# Nanobody designs against a DUF2622 domain protein

The target was a DUF2622 domain-containing protein from Pseudomonadota.

Target sequence: MANFTVRVELHNASSNDYENLHERMEAADFSRTITTTSGEVYHLPNAEYSYSGNKTIEYVRDLARDTAKRVKPNPAILVTKSDGTRRWSGLDED

Starting nanobody (VHH): QVQLVESGGGLVQTGDSLRLSCAASGRGVSSLALGWFRQAPGKERELVAAISSLGRTTYYADFAKGRFTISRDNAKNMLYLRMSSLKPEDTAVYYCAAAEPGYPLNREENYVYWGQGTQVTVSS

This is the structural model for those sequences.
Amino acid sequence: MANFTVRVELHNASSNDYENLHERMEAADFSRTITTTSGEVYHLPNAEYSYSGNKTIEYVRDLARDTAKRVKPNPAILVTKSDGTRRWSGLDED
Amino acid sequence: QVQLVESGGGLVQTGDSLRLSCAASGRGVSSLALGWFRQAPGKERELVAAISSLGRTTYYADFAKGRFTISRDNAKNMLYLRMSSLKPEDTAVYYCAAAEPGYPLNREENYVYWGQGTQVTVSS
């Protein structure tokens, strides 16, 4: 089980396009939240997602790109595989 | 190439529980979103519940909320629907269906692979 952080940027996009993106990304198992080991849930920054699965980084990148492409062409996608830890500041608690 | 085979249907009484199963086979089935649909005689087919490929996102039709639970086991390539508190109105053919990931789960047009269905009959 590996954790990935995924950043998506849509170009020439409206707020409705980002709402559509969020729905589709969640349908593909990308989460807009992260959960601490103690069970606390925080919202990621806009258009960032968490993916947890036994998949390669290339699979996760391609899934995110193909999902985002259905909303707007030429999305920018960055996937980072966690080394086991992530740290944050300023996220809204769910 | 993708095959879906439902089982577990039958005749039950009002208030009973029943678990439907769907065996999925074929290349890439663990990466597909899965759903249960039903069709009663003379009615349009309707979504019952859907689940994303890893199981993190689920959708339930209003009539199913609180009574039905969708789950999947990717190690066995199985989809399940546990139905409780069954009513005569739940009588229908139940279909297993699959969709590519990244489409809204609650839209029937996104489901491109379909099983043959299993009959559930709930007597009063």
């Amino acid at each position: 089980m590996a954790n990935f952080t995924v950043r998506v940027e849509l170009h020439n996009a409206s707020s409705n396009d980002y709402e559509n993106l969020h729905e589709r990304m969640e349908a593909a198992d990308f989460s807009r939240t992260i959960t601490t080991t103690s069970g606390e849930v925080y919202h990621l920054p806009n258009a960032e997602y968490s993916y947890s699965g036994n998949k390669t980084i290339e699979y996760v990148r391609d899934l995110a790109r193909d999902t985002a492409k259905r909303v707007k062409p030429n999305p920018a996608i960055l996937v980072t595989k966690s080394d086991g830890t992530r740290r944050w500041s300023g996220l809204d608690e769910d | 190439q993708v095959q879906l085979v439902e089982s577990g249907g039958g005749l039950v009484q009002t208030g009973d529980s029943l678990r439907l199963s769907c065996a999925a086979s074929g290349r890439g089935v663990s990466s597909l979103a899965l759903g249960w649909f039903r069709q009663a005689p003379g009615k349009e087919r309707e979504l019952v519940a859907a689940i994303s490929s890893l199981g993190r996102t689920t959708y339930y039709a209003d009539f199913a909320k609180g009574r039905f639970t969708i789950s999947r086991d990717n190690a066995k390539n199985m989809l399940y629907l546990r139905m409780s508190s069954l009513k005569p109105e739940d009588t229908a053919v139940y279909y297993c269906a699959a969709a590519e990931p990244g489409y809204p789960l609650n839209r029937e047009e996104n489901y491109v692979y379909w099983g043959q269905g299993t009959q559930v009959t709930v007597s009063s």

Numbering is sequential along each chain, without an antibody scheme. The target site comprised helical residues (Glu23, Arg24, Glu26, Ala27, Ala28, Tyr59, Leu63, Thr67, Arg70), strand residues Tyr51 and Ser52, and loop residues Asp29 and Lys55. The nanobody's CDR2 gathered around Asp29, while CDR3 lay across the helices.

All structures and binding outcomes were computed, not measured. Each design changed nanobody residues in the parent, the best design up to that point.

## Serine 53 to tryptophan, leucine 105 to tyrosine, asparagine 106 to arginine

This design was predicted to bind far worse, and no reliable complex emerged. Ser53 had hydrogen-bonded to the target's Asp29, Leu105 had rested on target Ala27, and Asn106 had grazed target Glu23. Larger side chains may have crowded the interface, and tryptophan removed a hydroxyl suited to the aspartate.

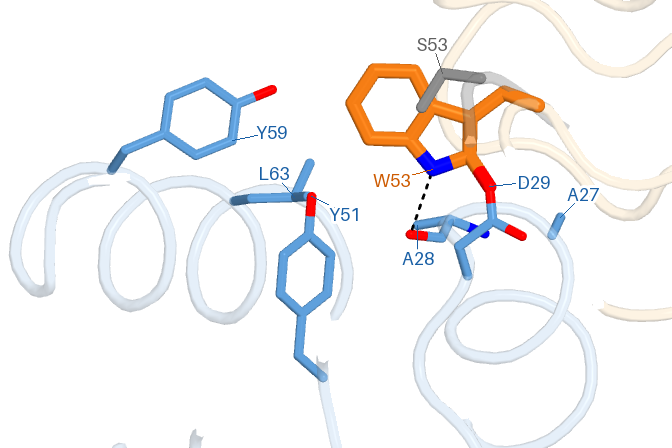
Serine 53 to tryptophan near target Asp29, Tyr51 and Tyr59, with the old side chain gray, the new one orange and target residues blue. Only one of the repeated predictions is pictured each time, with dashes for its possible hydrogen bonds; the discussion ignores those that don't recur across predictions.

## Asparagine 106 to serine, asparagine 110 to aspartate

The modelled interaction got stronger, and this design became the parent. Ser106 only brushed the target's Glu23, as asparagine had, and position 110 made no stable contact before or after. The binder's Arg107 moved near target Arg24, a pairing of like charges, so the contacts did not explain the gain.

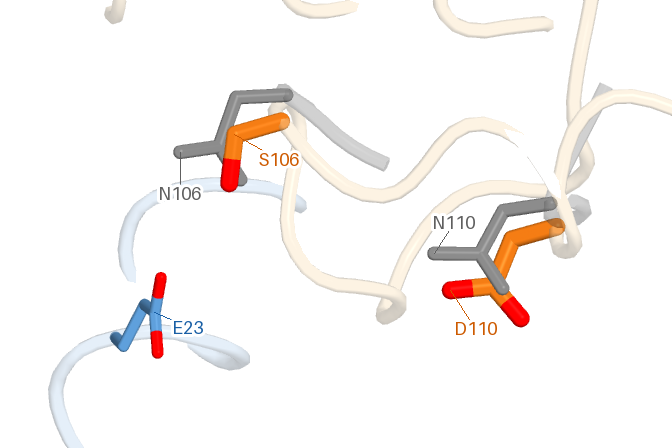
Asparagine 106 to serine and asparagine 110 to aspartate, with target Glu23.

## Leucine 54 to alanine, tyrosine 103 to threonine

A large predicted loss followed, with no dependable binding pose. Leu54 had lain against the target's Asp29 and Tyr51, while Tyr103 had packed against and hydrogen-bonded to target Arg70. The shorter replacements probably could not reach as far.

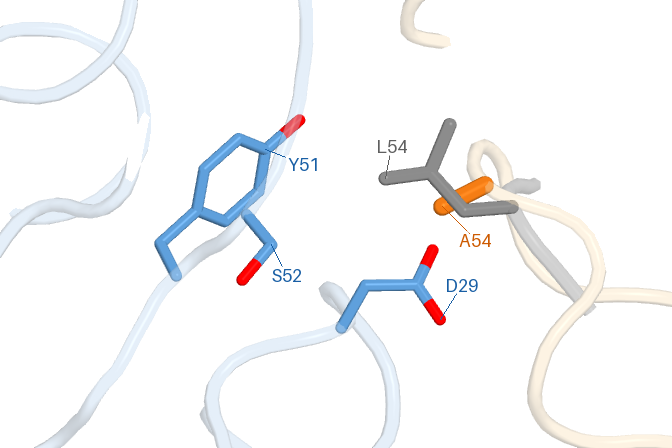
Leucine 54 to alanine beside target Asp29, Tyr51 and Ser52.

## Arginine 56 to lysine, proline 104 to leucine

These changes were expected to reduce affinity and were dropped. Lys56 kept arginine's contacts with the target's Asp29 and Ser52, and Leu104 still covered target Glu23 and Arg24. Nearby, however, the binder's Pro101 left target Ala28, and its Gly102 switched a backbone hydrogen bond from Arg24 to Arg70. Losing the rigid proline may have let CDR3 shift.

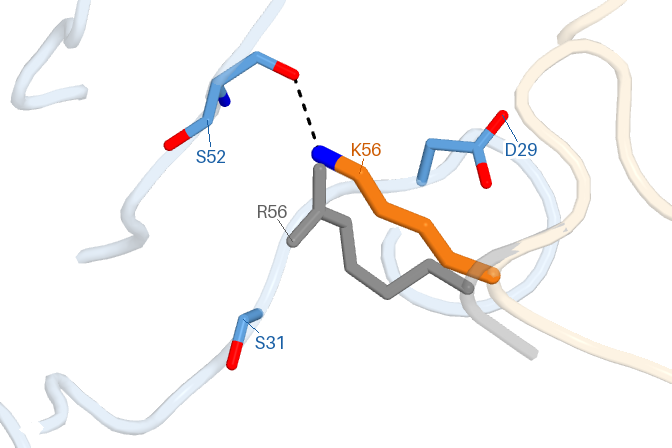
Arginine 56 to lysine near target Asp29, Ser31 and Ser52.

## Arginine 56 to tyrosine, tyrosine 103 to phenylalanine, leucine 105 to serine

Predicted binding diminished sharply, and the nanobody could not be placed with confidence. Phenylalanine lacked the hydroxyl available for bonding to the target's Arg70, and serine offered little nonpolar surface to target Ala27. Tyrosine put a bulky ring where arginine had met target Asp29 and Ser52. Any of these could have contributed.

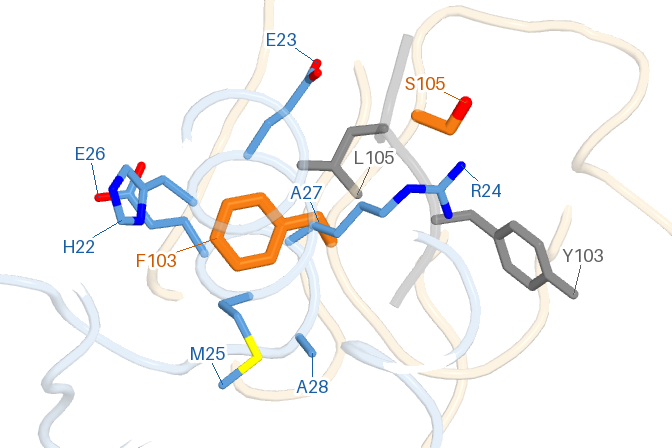
Tyrosine 103 to phenylalanine and leucine 105 to serine, laid onto the parent's pose beside target residues His22 to Ala28.

## Serine 52 to aspartate, proline 101 to glutamate

The design was predicted to bind much worse, leaving its pose uncertain. The binder's Ser52 had hydrogen-bonded to target Asp29, which an aspartate would probably repel. Pro101 had sat on target Ala28 and Leu63, a nonpolar patch ill suited to a charge, with its backbone bonded to Arg70.

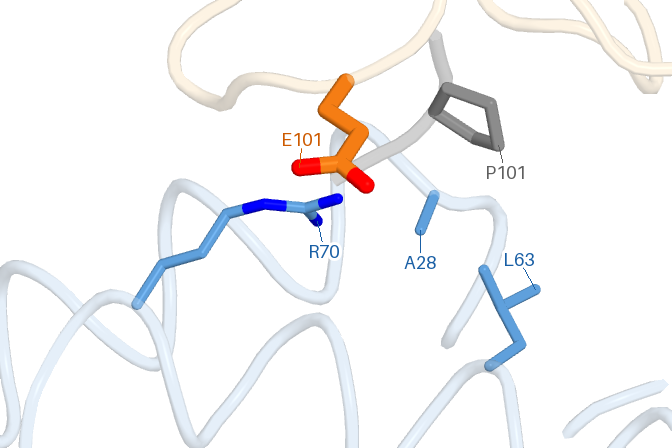
Proline 101 to glutamate, laid onto the parent's pose near target Ala28, Leu63 and Arg70.

## Serine 31 to isoleucine, leucine 54 to alanine, proline 101 to methionine, tyrosine 103 to leucine

Together these were expected to reduce affinity greatly, and no convincing complex formed. The binder's Ser31 had only skimmed target Lys55 and Tyr59. The other changes shortened the side chain on target Tyr51, removed the proline ring from Ala28 and Leu63, and took away a polar partner for Arg70. Their effects could not be separated.

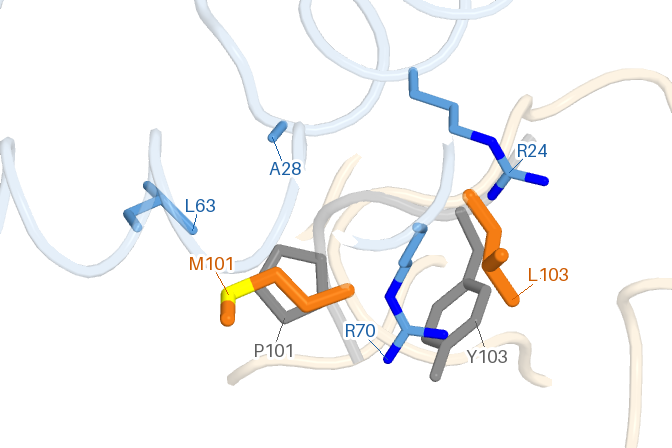
Proline 101 to methionine and tyrosine 103 to leucine, with target Arg24, Ala28, Leu63 and Arg70.

## Leucine 54 to tyrosine, glycine 55 to arginine, glycine 102 to threonine

The modelled interaction got far weaker, with no trustworthy pose. Leu54 and Gly55 had bordered the target's Asp29, and Gly102 had made a backbone hydrogen bond to target Arg24. Glycine permits turns that other residues strain to make, so both loops may have been distorted.

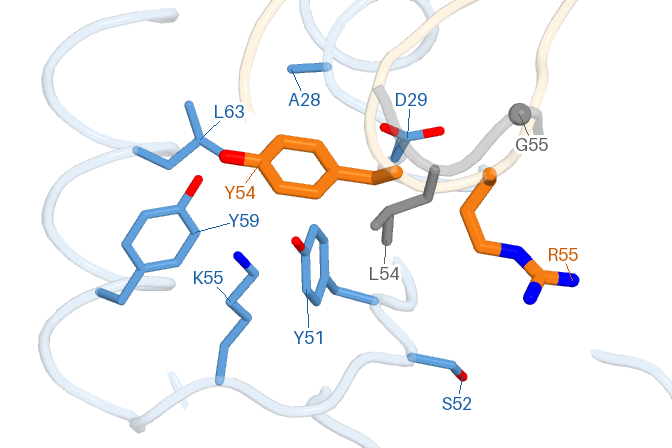
Leucine 54 to tyrosine and glycine 55 to arginine, laid onto the parent's pose near target Asp29, Tyr51 and Tyr59.

## Serine 53 to histidine, glycine 55 to arginine

This pair brought a large predicted loss and no settled binding mode. Ser53 had held the target's Asp29 through both backbone and side chain, with Gly55 just in reach of it. Arginine might seem a good partner for that acid, but the turn probably had little room for larger residues.

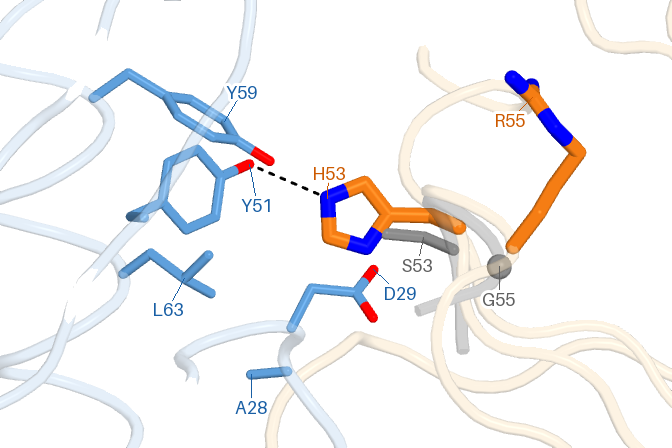
Serine 53 to histidine and glycine 55 to arginine, with target Asp29, Tyr51 and Tyr59.

## Serine 52 to glycine, tyrosine 103 to arginine, proline 104 to threonine

Binding was predicted to diminish greatly, and the pose became unreliable. Glycine removed a hydroxyl that had bonded to the target's Asp29, and threonine replaced the ring lying on target Glu23 and Arg24. Arg103 would have brought positive charge toward target Arg70, a likely repulsion.

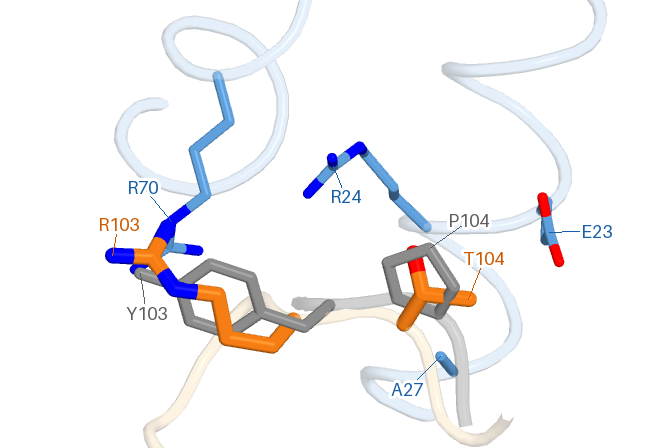
Tyrosine 103 to arginine and proline 104 to threonine, laid onto the parent's pose near target Glu23, Arg24 and Arg70.

## Arginine 56 to asparagine, tyrosine 103 to glutamine, valine 112 to isoleucine

These changes were expected to enhance affinity and were carried forward. Asn56 gave up arginine's hydrogen bond to the backbone of target Ser52, but added a side-chain bond to target Asp29 alongside the existing backbone one. Gln103 still lay against target Arg70 and now hydrogen-bonded to Arg24 instead, so an aromatic ring was not essential there.

Position 112 stayed out of steady contact, and the binder's Pro101 slipped off target Ala28. The neutral amides plausibly suited their charged partners, though no change was tested alone.

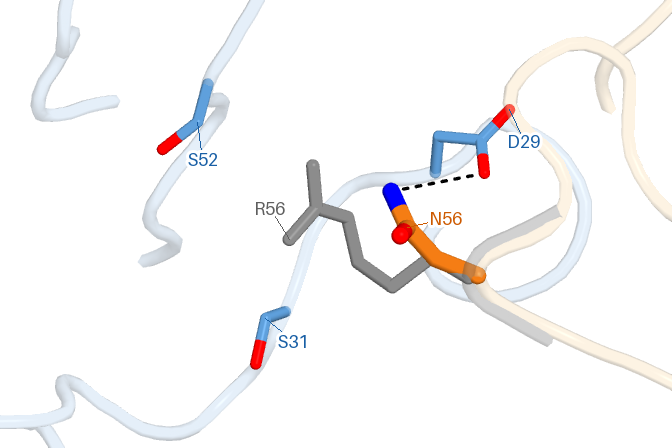
Arginine 56 to asparagine beside target Asp29, Ser31 and Ser52.

## Serine 31 to aspartate, leucine 34 to methionine, alanine 99 to phenylalanine, glutamate 108 to proline

This set was predicted to boost binding and became the parent. Where serine had made only glancing contact, Asp31 formed a salt bridge with the target's Lys55 and both hydrogen-bonded to and packed against target Tyr59. The other changed positions had no lasting target contact before or after.

Elsewhere, the binder's Glu109 gained salt bridges to target Arg24 and Arg70, Pro101 returned to Ala28, and Gln103 lost its bond to Arg24. Better charge pairing was a plausible cause of the gain, perhaps helped by a reshaped CDR3.

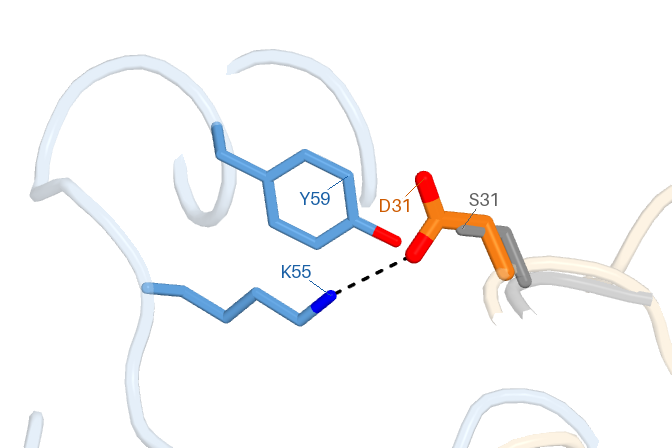
Serine 31 to aspartate, with target Lys55 and Tyr59.

## Serine 53 to asparagine, glycine 55 to lysine

The nanobody was predicted to bind far worse and found no credible pose. Even a modestly larger polar residue, paired with loss of the glycine, apparently upset the turn in which Ser53 had bonded to the target's Asp29.

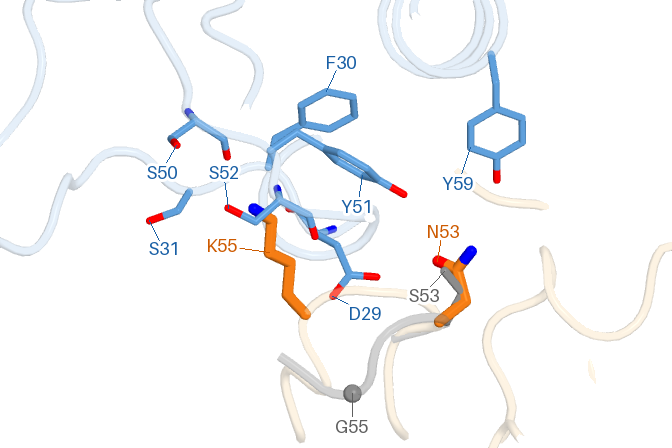
Serine 53 to asparagine and glycine 55 to lysine, laid onto the parent's pose near target Asp29, Tyr51 and Ser52.

## Leucine 54 to lysine, proline 101 to tyrosine, aspartate 110 to glutamine

A steep predicted loss resulted, with no well-defined complex. Lysine put a charge where leucine had covered the target's Tyr51, and tyrosine may have been too large for proline's place on target Ala28 and Leu63. In this parent Asp110 formed a salt bridge with target Arg70, which neutral glutamine could not keep.

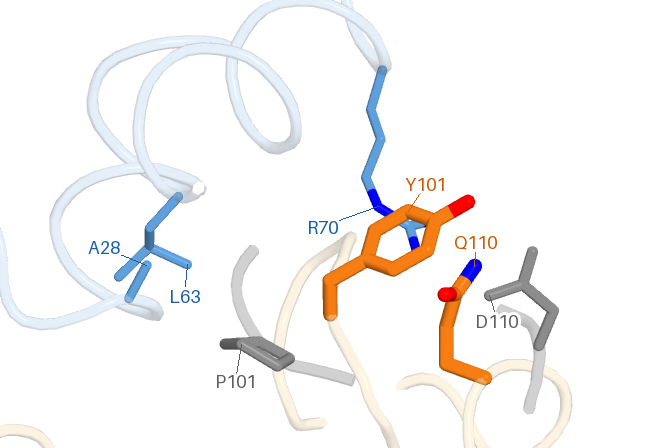
Proline 101 to tyrosine and aspartate 110 to glutamine, laid onto the parent's pose near target Ala28, Leu63 and Arg70.

## Glycine 55 to arginine, threonine 57 to serine, arginine 107 to lysine

The modelled interaction weakened greatly, and its geometry was uncertain. Thr57 had packed against the target's Glu26 and bonded to its backbone; serine kept the hydroxyl but lost the methyl. Lys107 retained the positive charge that had sat near target Arg24. Replacing Gly55 was again a suspect, though it was never isolated.

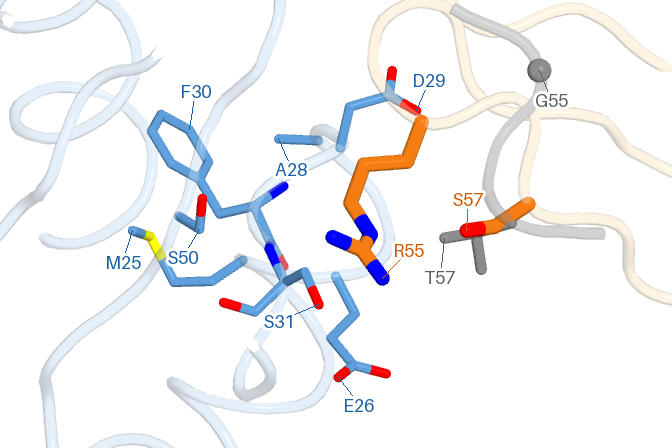
Glycine 55 to arginine and threonine 57 to serine, laid onto the parent's pose near target Glu26 and Asp29.

## Proline 104 to glycine, aspartate 110 to glutamate

These changes were expected to reduce affinity severely, although a pose was retained. Proline had covered the target's Glu23 and Arg24, whereas Gly104 scarcely reached Arg24. The longer Glu110 paired with Arg24 instead of Arg70. Lost packing and a looser loop probably mattered, and the shifted salt bridge may have too.

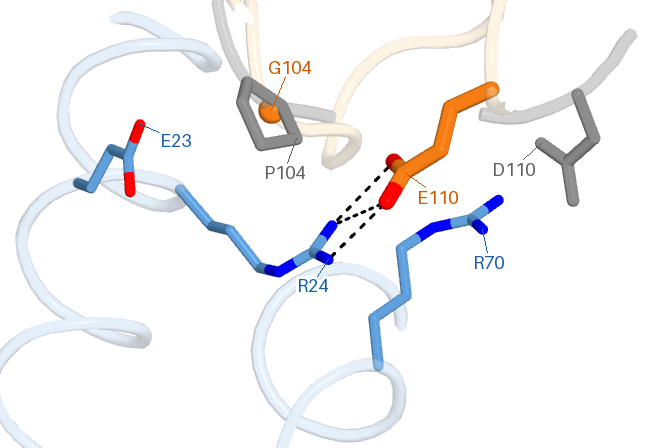
Proline 104 to glycine and aspartate 110 to glutamate, with target Glu23, Arg24 and Arg70.

## The best design and what the target wanted

The best design carried Asp31, Met34, Asn56, Phe99, Gln103, Ser106, Pro108, Asp110 and Ile112. It was predicted to bind far better than the start, with a confidently modelled interface.

Final sequence: QVQLVESGGGLVQTGDSLRLSCAASGRGVSDLAMGWFRQAPGKERELVAAISSLGNTTYYADFAKGRFTISRDNAKNMLYLRMSSLKPEDTAVYYCAAFEPGQPLSRPEDYIYWGQGTQVTVSS

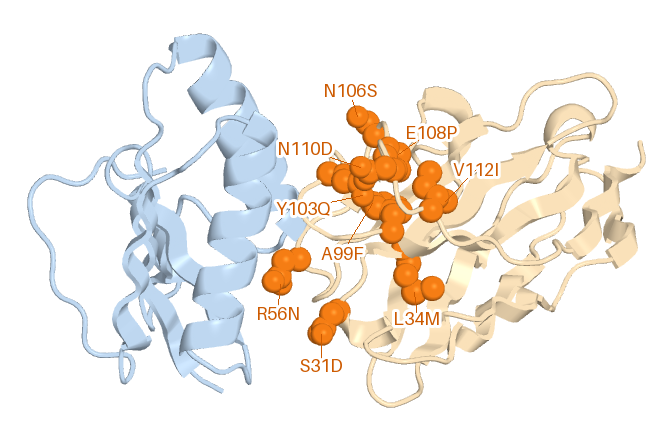
The final complex, with the target pale blue, the nanobody pale orange and side chains differing from the start as orange spheres.

The predictions favored a compact CDR2 around the target's Asp29: small hydrogen-bond donors in Ser52, Ser53 and Asn56, glycine at 55, Leu54 against target Tyr51, and Thr57 against target Glu26. In CDR3 they favored Pro101 on the target's Ala28 and Leu63, Gly102 and Pro104 by Arg24, neutral polar Gln103 on Arg70, and Leu105 on Ala27. Acidic side chains suited the target's basic residues, with Asp31 facing Lys55, Glu109 bridging Arg24 and Arg70, and Asp110 facing Arg70.

Because changes came in groups, these preferences were inferences. The predictions argued against enlarging positions 53 and 55, replacing Leu54 or the prolines at 101 and 104, and placing like charges opposite the target's Asp29 or Arg70.